# Substitutions in a minibinder against a Clostridium DUF3168 protein

The target was a DUF3168 domain-containing protein from Clostridium.

Target sequence: MIPFLIELTKEFKKVCKESYLEINTSEKVIYPYLTFSYSSEILENKREGFYIEVDIFDSCGADTLKLEQLTEDIRQHFLKSSILTEKVLLQFKVGSRRMIPTTNKHIKRRWLQLYCKVDWRE

Starting binder sequence: MNFTDVSLKEFLKMIDFLGERQGFTKEEVEKLKREAKKAKKDKESRYYKLTLSDGSNVYFRFIQ

Here is the predicted structure of the unmutated complex.
């Protein structure tokens, strides 16, 4: 588990400096930022599939073009992306993308689903 | 695109793992191993782009 989260966090930070597991815990929130969460399924011995949900937040009014571009940059970063380390092989796929309404009209939210097949090395 | 620095020992383990999990043929595995061993003996650096079964790539370099 830990090797997967380390590599996943590194990859998110390559495209969005403010990347956090589950919730943004920073004292001062900097926009744009993303949060990610996961669930998993065992596929076979030493092989596990991870469903990754990504929420992207930006402080923008009606002009969402930068947010849309960031969301697409994240999507493109993971499209057919793979990482092989001493501990794991990660193979990413990109799934759904959604606009999610917020109660604060100055904060816009996008949602992106990823899938990661993980092969554990011994 | 970032190349990961690897030792000969780690590269050989990676290639075996890829043969087991990513469908590299025995021929491909042995060729890669022979080339890496020769590069070590000759003190030559090597760069590798290895394409996985889903069409994605991993990148390694073997620096002498």
């Amino acid at each position: 588990m830990i090797p997967f989260l380390i590599e996943l966090t590194k990859e998110f930070k390559k495209v969005c400096k403010e990347s956090y597991l589950e919730i943004n815990t920073s004292e001062k929130v900097i926009y744009p930022y993303l949060t990610f969460s996961y669930s998993s399924e065992i596929l076979e011995n030493k092989r596990e599939g991870f469903y990754i949900e990504v929420d992207i937040f930006d402080s923008c009014g009606a002009d969402t073009l930068k947010l849309e571009q960031l969301t697409e940059d994240i999507r493109q970063h993971f499209l057919k992306s793979s990482i092989l380390t001493e501990k794991v092989l990660l193979q990413f796929k990109v799934g759904s993308r959604r606009m999610i309404p917020t109660t604060n009209k100055h904060i816009k939210r996008r949602w992106l689903q990823l899938y990661c097949k993980v092969d554990w090395r011994e | 695109m970032n190349f990961t620095d690897v030792s000969l020992k780690e590269f050989l383990k990676m290639i075996d793992f890829l043969g087991e999990r990513q469908g590299f043929t025995k021929e491909e595995v042995e060729k890669l191993k022979r080339e890496a061993k020769k590069a070590k003996k000759d003190k030559e650096s090597r760069y590798y782009k290895l394409t996985l079964s889903d069409g994605s790539n991993v990148y390694f370099r073997f620096i002498q």

All structures and outcomes described here were computational predictions, judged at the binding interface, and none was measured.

## 1. L52K

When L52K was introduced into the second strand of the starting binder, the initial baseline, predicted binding declined. Neither version could be placed reliably on the target, so contacts did not explain the cost of exchanging a hydrophobic side chain for a charged one. L52 was kept.

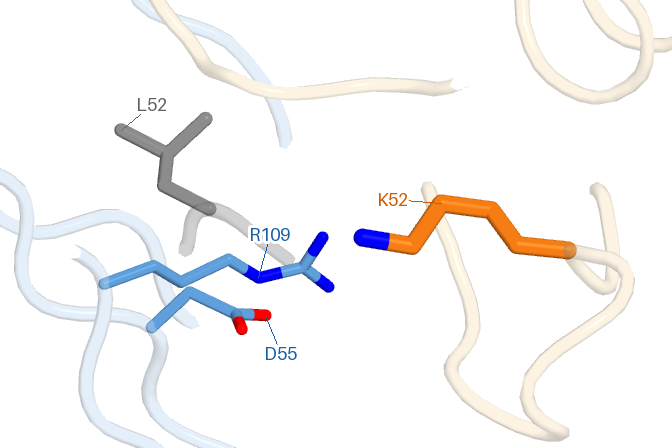
L52K near target D55 and R109, with the old binder superposed on the new pose (old side chain gray, new one orange, target residues blue). Only one of the repeated predictions is pictured each time, with dashes for its possible hydrogen bonds; the description keeps to bonds found in a majority of the models.

## 2. R21V and D54K

The R21V and D54K form of the binder was predicted to grip the target less tightly and was set aside. The pair removed a positive charge from the first helix and reversed a charge in a loop. Both binding modes were uncertain, and neither substitution could be blamed individually.

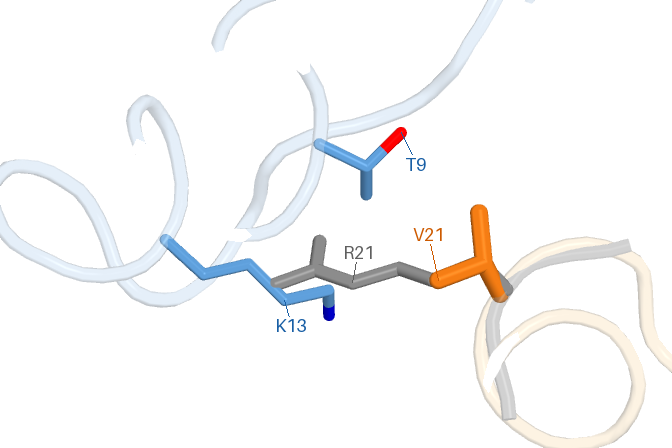
R21V near target T9 and K13, with the old binder superposed on the new pose.

## 3. F60Y

F60Y, applied to the third strand, yielded a binder roughly equivalent to the baseline in predicted affinity. Tyrosine preserved the aromatic ring and added a hydroxyl, but neither ring had dependable target contacts. F60 stayed.

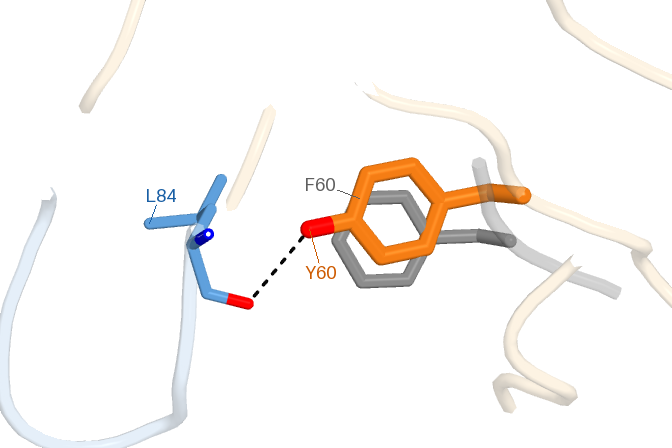
F60Y beside target L84.

## 4. R21K

In comparison to the baseline, the binder carrying R21K showed a computed loss of affinity and was not kept. Lysine conserved the positive charge on the first helix while giving up arginine's broad guanidinium group. That group may have mattered, although neither model was certain enough to identify a partner.

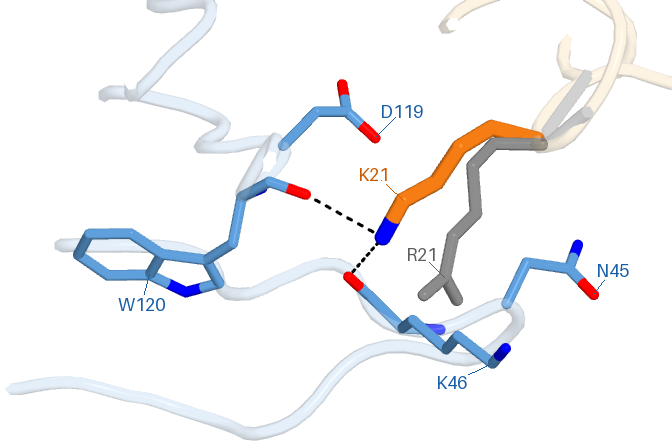
R21K near target N45, K46, D119 and W120, with the old binder superposed on the new pose.

## 5. Q22Y

When Q22Y was introduced into the baseline's first helix, modelled binding declined, so Q22 remained. A flexible amide became a bulky aromatic ring, but with the binder's placement unresolved before and after, the cause of the loss was unclear.

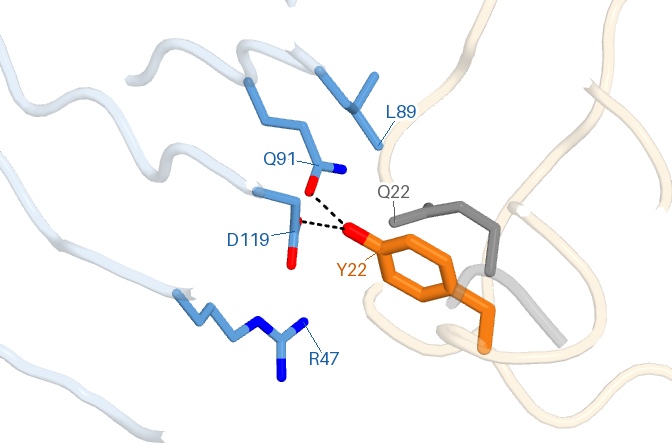
Q22Y among target R47, L89, Q91 and D119.

## 6. F17Q

The F17Q form was expected to hold the target less tightly and was discarded. Glutamine replaced a large nonpolar surface on the first helix with a polar one. Reduced hydrophobic burial was a possible cause, though no trustworthy contacts confirmed it.

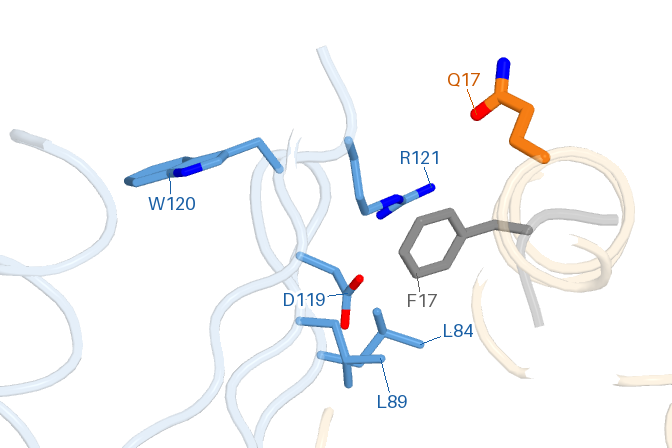
F17Q among target L84, L89, D119, W120 and R121.

## 7. E10H and V58F

E10H and V58F, applied together, yielded a looser predicted binder, and neither was retained. One removed an acid from the first helix, and the other enlarged a hydrophobic side chain on the third strand. Their effects were inseparable, and the binding geometry remained in doubt.

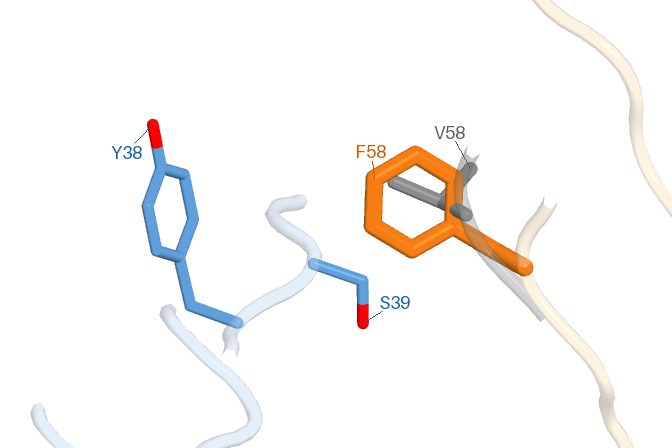
V58F near target Y38 and S39, with the old binder superposed on the new pose.

## 8. L18I and S56G

Relative to the baseline, the binder carrying L18I and S56G showed essentially no change in computed affinity. Shifting a side-chain branch in the first helix and removing a hydroxyl-bearing side chain from the third strand left the interface undefined. The baseline stood.

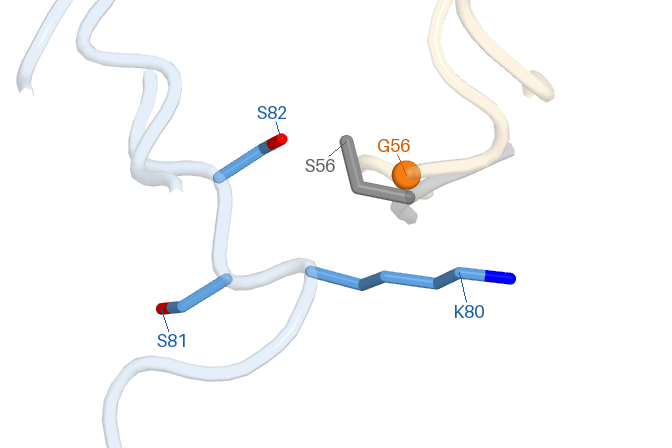
S56G beside target K80, S81 and S82.

## 9. F17H and R21L

When F17H and R21L were introduced into the first helix, predicted binding weakened, and both were dropped. Position 17 became more polar, while position 21, a turn away, lost its charge. Neither complex was modelled well enough to say which mattered.

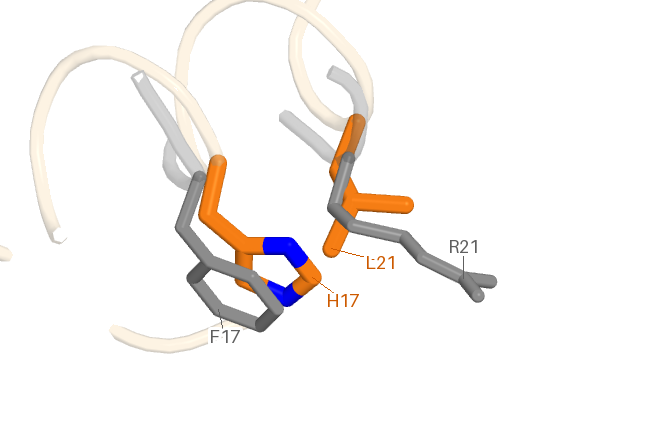
F17H and R21L, with the old binder superposed on the new pose and no target residue close enough to draw.

## 10. D54H

The D54H form was predicted to grip the target about as tightly as the baseline and was not adopted. An imidazole replaced the loop's carboxylate, but the binder still lacked a settled position, so this tolerance said little about the interface.

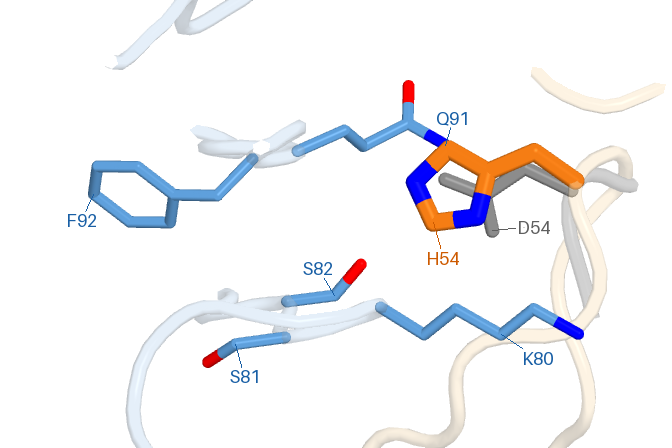
D54H near target K80, S81, S82, Q91 and F92.

## 11. M14S

M14S, applied to the first helix, yielded a tighter predicted binder, which became the baseline. The complex now had a credible arrangement, in which binder S14 formed a hydrogen bond to target R121. The small hydroxyl-bearing residue plausibly gave that arginine both room and a polar partner, where the longer, hydrophobic methionine may have obstructed it.

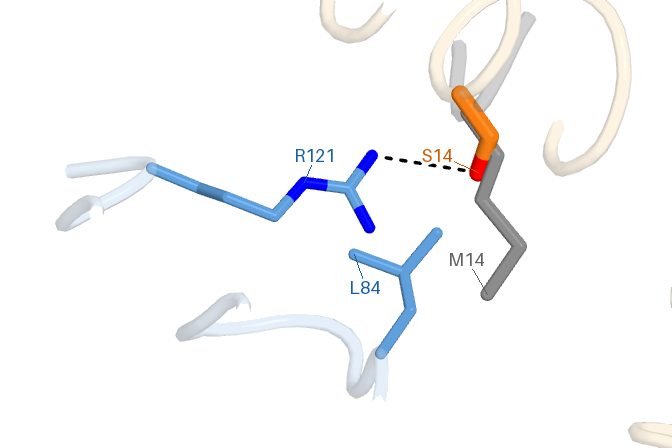
M14S beside target L84 and R121.

## 12. F17L and F60I

In comparison to the new baseline, the binder carrying F17L and F60I showed a large loss of predicted affinity and was rejected. On the binder's first helix, F17 had rested against target L84, L89, D119 and R121, while F60 reached target L84 from the third strand. With both rings replaced, the binder no longer docked convincingly. Smaller aliphatic groups probably covered this patch poorly, although the share of each was unknown.

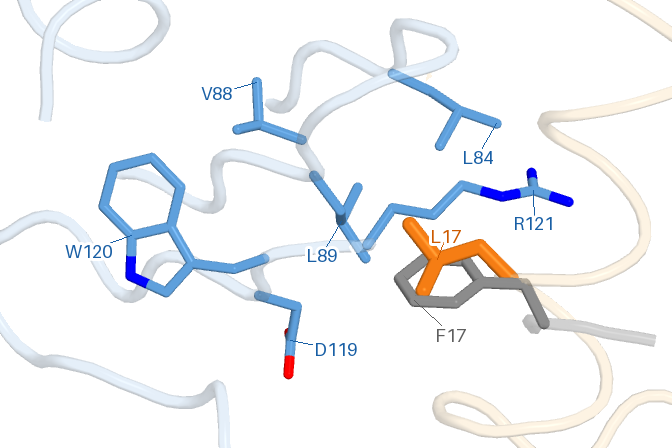
F17L among target L84, L89, D119 and R121.

## 13. S56E

When S56E was introduced into the baseline's third strand, computed binding fell sharply. Binder S56 had hydrogen-bonded to target S82, whereas the variant had no dependable placement. Glutamate may have been too long, or too costly to desolvate, for a close contact between serines. S56 was kept.

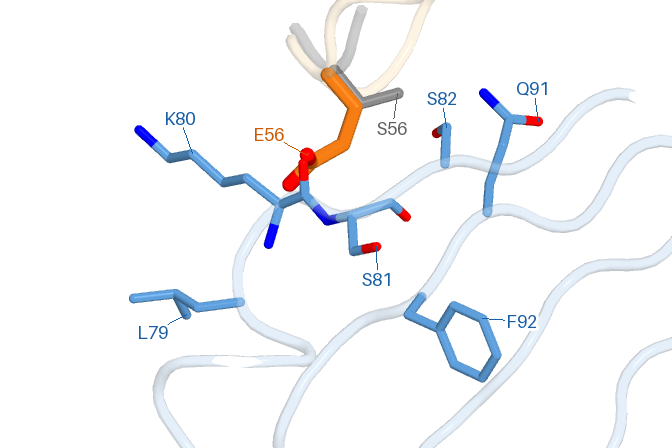
S56E near target K80, S81, S82 and Q91, with the variant superposed on the earlier pose.

## 14. F17G and D54E

The F17G and D54E form was predicted to grip the target far less tightly and was discarded. Glycine removed the ring that had lain against target L84, L89, D119 and R121, and may also have destabilized the helix. Glutamate lengthened the loop residue that had hydrogen-bonded to target Q91. Either could have contributed to the loss of a defined binding mode.

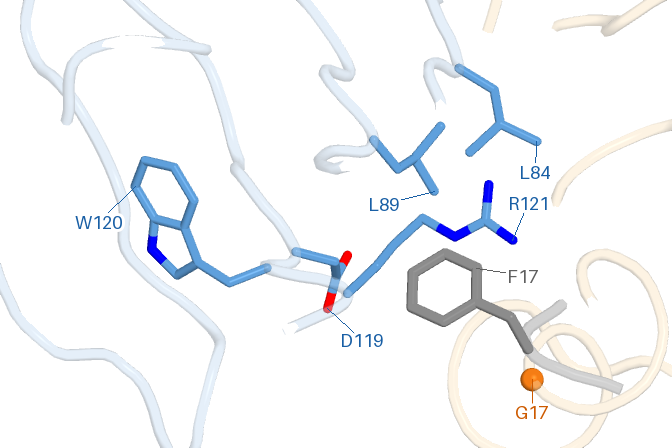
F17G near target L84, L89, D119 and R121, with the variant superposed on the earlier pose.

## 15. F17V

F17V, applied alone, yielded a much looser predicted binder, so F17 remained. The ring's packing against target L84, L89, D119 and R121 gave way to an uncertain complex. Hydrophobicity alone therefore seemed insufficient: valine was probably too short to span that surface, and its β-branched shape is also less suited to a helix.

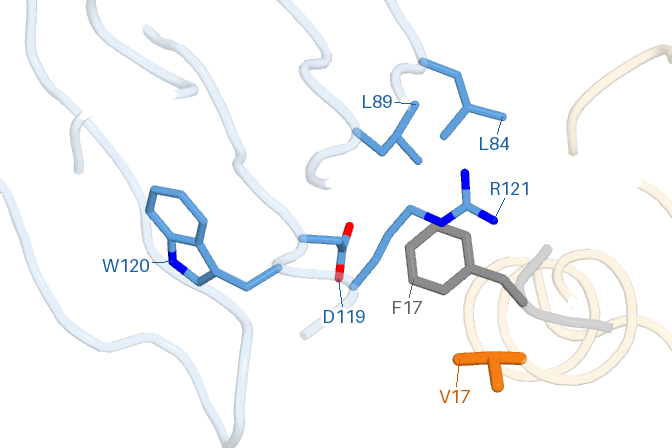
F17V near target L84, L89, D119 and R121, with the variant superposed on the earlier pose.

## 16. T4I and Q22R

Against the baseline, the binder carrying T4I and Q22R showed a loss of modelled affinity and was not retained. Binder T4, on the first strand, had only grazed target L84, whereas Q22, on the first helix, had leaned on target L89 and hydrogen-bonded to target Q91. The variant's orientation was unreliable. Arginine may have disrupted the pairing of amides, but an effect of T4I could not be excluded.

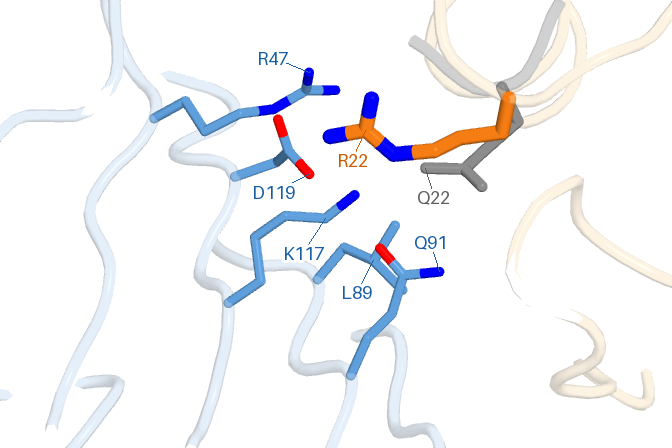
Q22R near target R47, L89, Q91 and K117, with the variant superposed on the earlier pose.

## 17. A36G and S53P

When A36G and S53P were introduced, predicted binding improved greatly, and both joined M14S in the baseline. Neither position 36, in the second helix, nor position 53, in a loop, made persistent target contact before or after. Elsewhere, binder N2 gained a hydrogen bond to target E11, T4 settled against target L84, and F17 reached target W120, while Q22 lost its packing with target L89.

The benefit thus appeared indirect. Proline may have stiffened the loop between the binder's contacting residues L52 and D54, but neither substitution was tested alone.

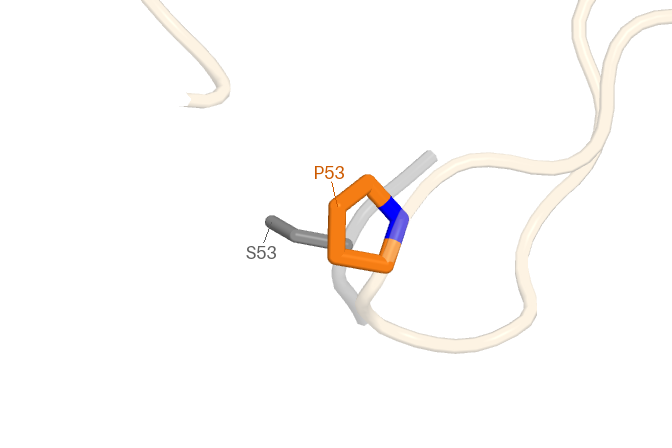
S53P, with no target residue close enough to draw.

## 18. L52F and D54E

The L52F and D54E form was expected to hold the target far less tightly than this baseline and was dropped. Binder L52 had nestled against target L89 and Q91, and D54 had hydrogen-bonded to the same glutamine. The variant could not be positioned with confidence. Larger side chains may have crowded this site, although the responsibility of each was unresolved.

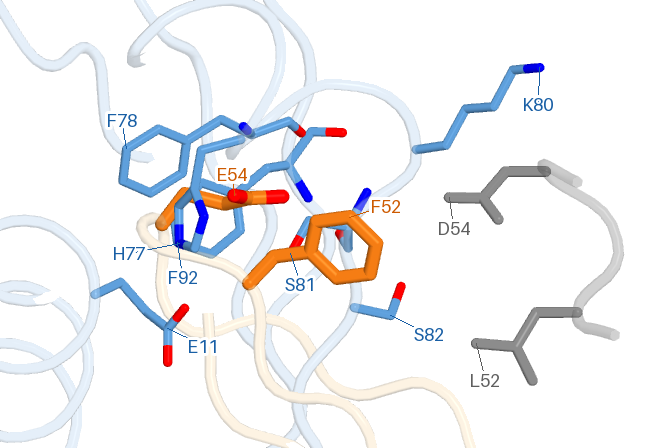
L52F and D54E near target K80, S81, S82 and F92, with the variant superposed on the earlier pose.

## 19. T4F

T4F, applied to the first strand, yielded a tighter predicted binder and was carried forward. Threonine had touched target L84 and hydrogen-bonded to its backbone. Phenylalanine gave up that bond but extended across target L84, T85 and E86. Binder E10 also gained a salt bridge with target R121, while F17 lost contact with target W120, and L18 with target L89. The broader packing and new ion pair presumably outweighed these losses.

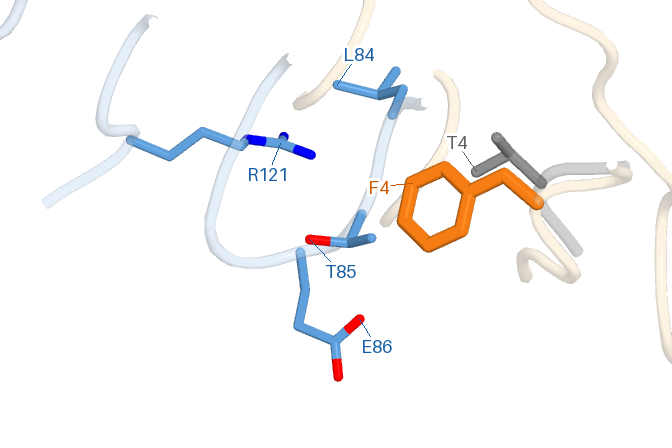
T4F beside target L84, T85, E86 and R121.

## The final design

The best design combined T4F, M14S, A36G and S53P. It had a confidently modelled interface and was predicted to bind far better than the starting binder.

Final sequence: MNFFDVSLKEFLKSIDFLGERQGFTKEEVEKLKREGKKAKKDKESRYYKLTLPDGSNVYFRFIQ

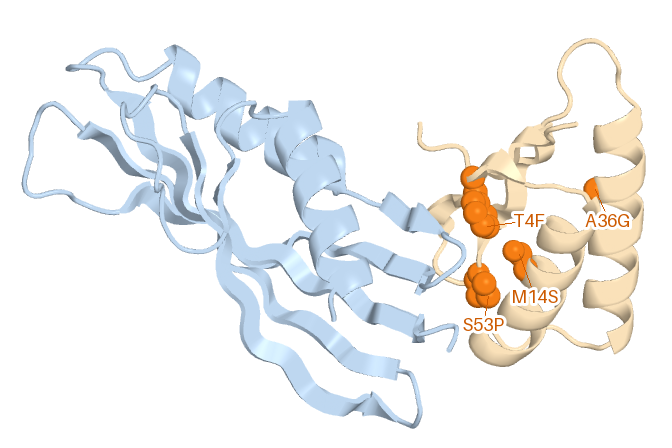
The whole final complex, with the target pale blue, the binder pale orange and the side chains that differ from the start as orange spheres.

## What the predictions favored

The predictions favored hydrophobic cover for target L84 and L89. Binder F4, F17, V58 and F60 gathered around the former, while F17 and L52 met the latter. Single substitutions supported a large aromatic side chain at binder positions 4 and 17.

Polar contacts surrounded this patch. Target R121 paired with a small hydroxyl at binder position 14 and an acid at position 10. Target Q91 took hydrogen bonds with binder Q22 and D54, target S82 with binder S56, and target E11 and K14 with binder N2. Binder R21 formed a salt bridge with target D119 and hydrogen-bonded to the backbone of target N45. Its own backbone bonded to target R47, despite the nearby like charges.

Once the interface was defined, the predictions disfavored shrinking F17 to valine or replacing S56 with glutamate. Larger residues at binder positions 22, 52 and 54 also accompanied losses, though only within paired substitutions. The preferred binder thus had aromatic rings over the target's leucines, short polar side chains at positions 14 and 56, and G36 and P53 together outside the contact surface.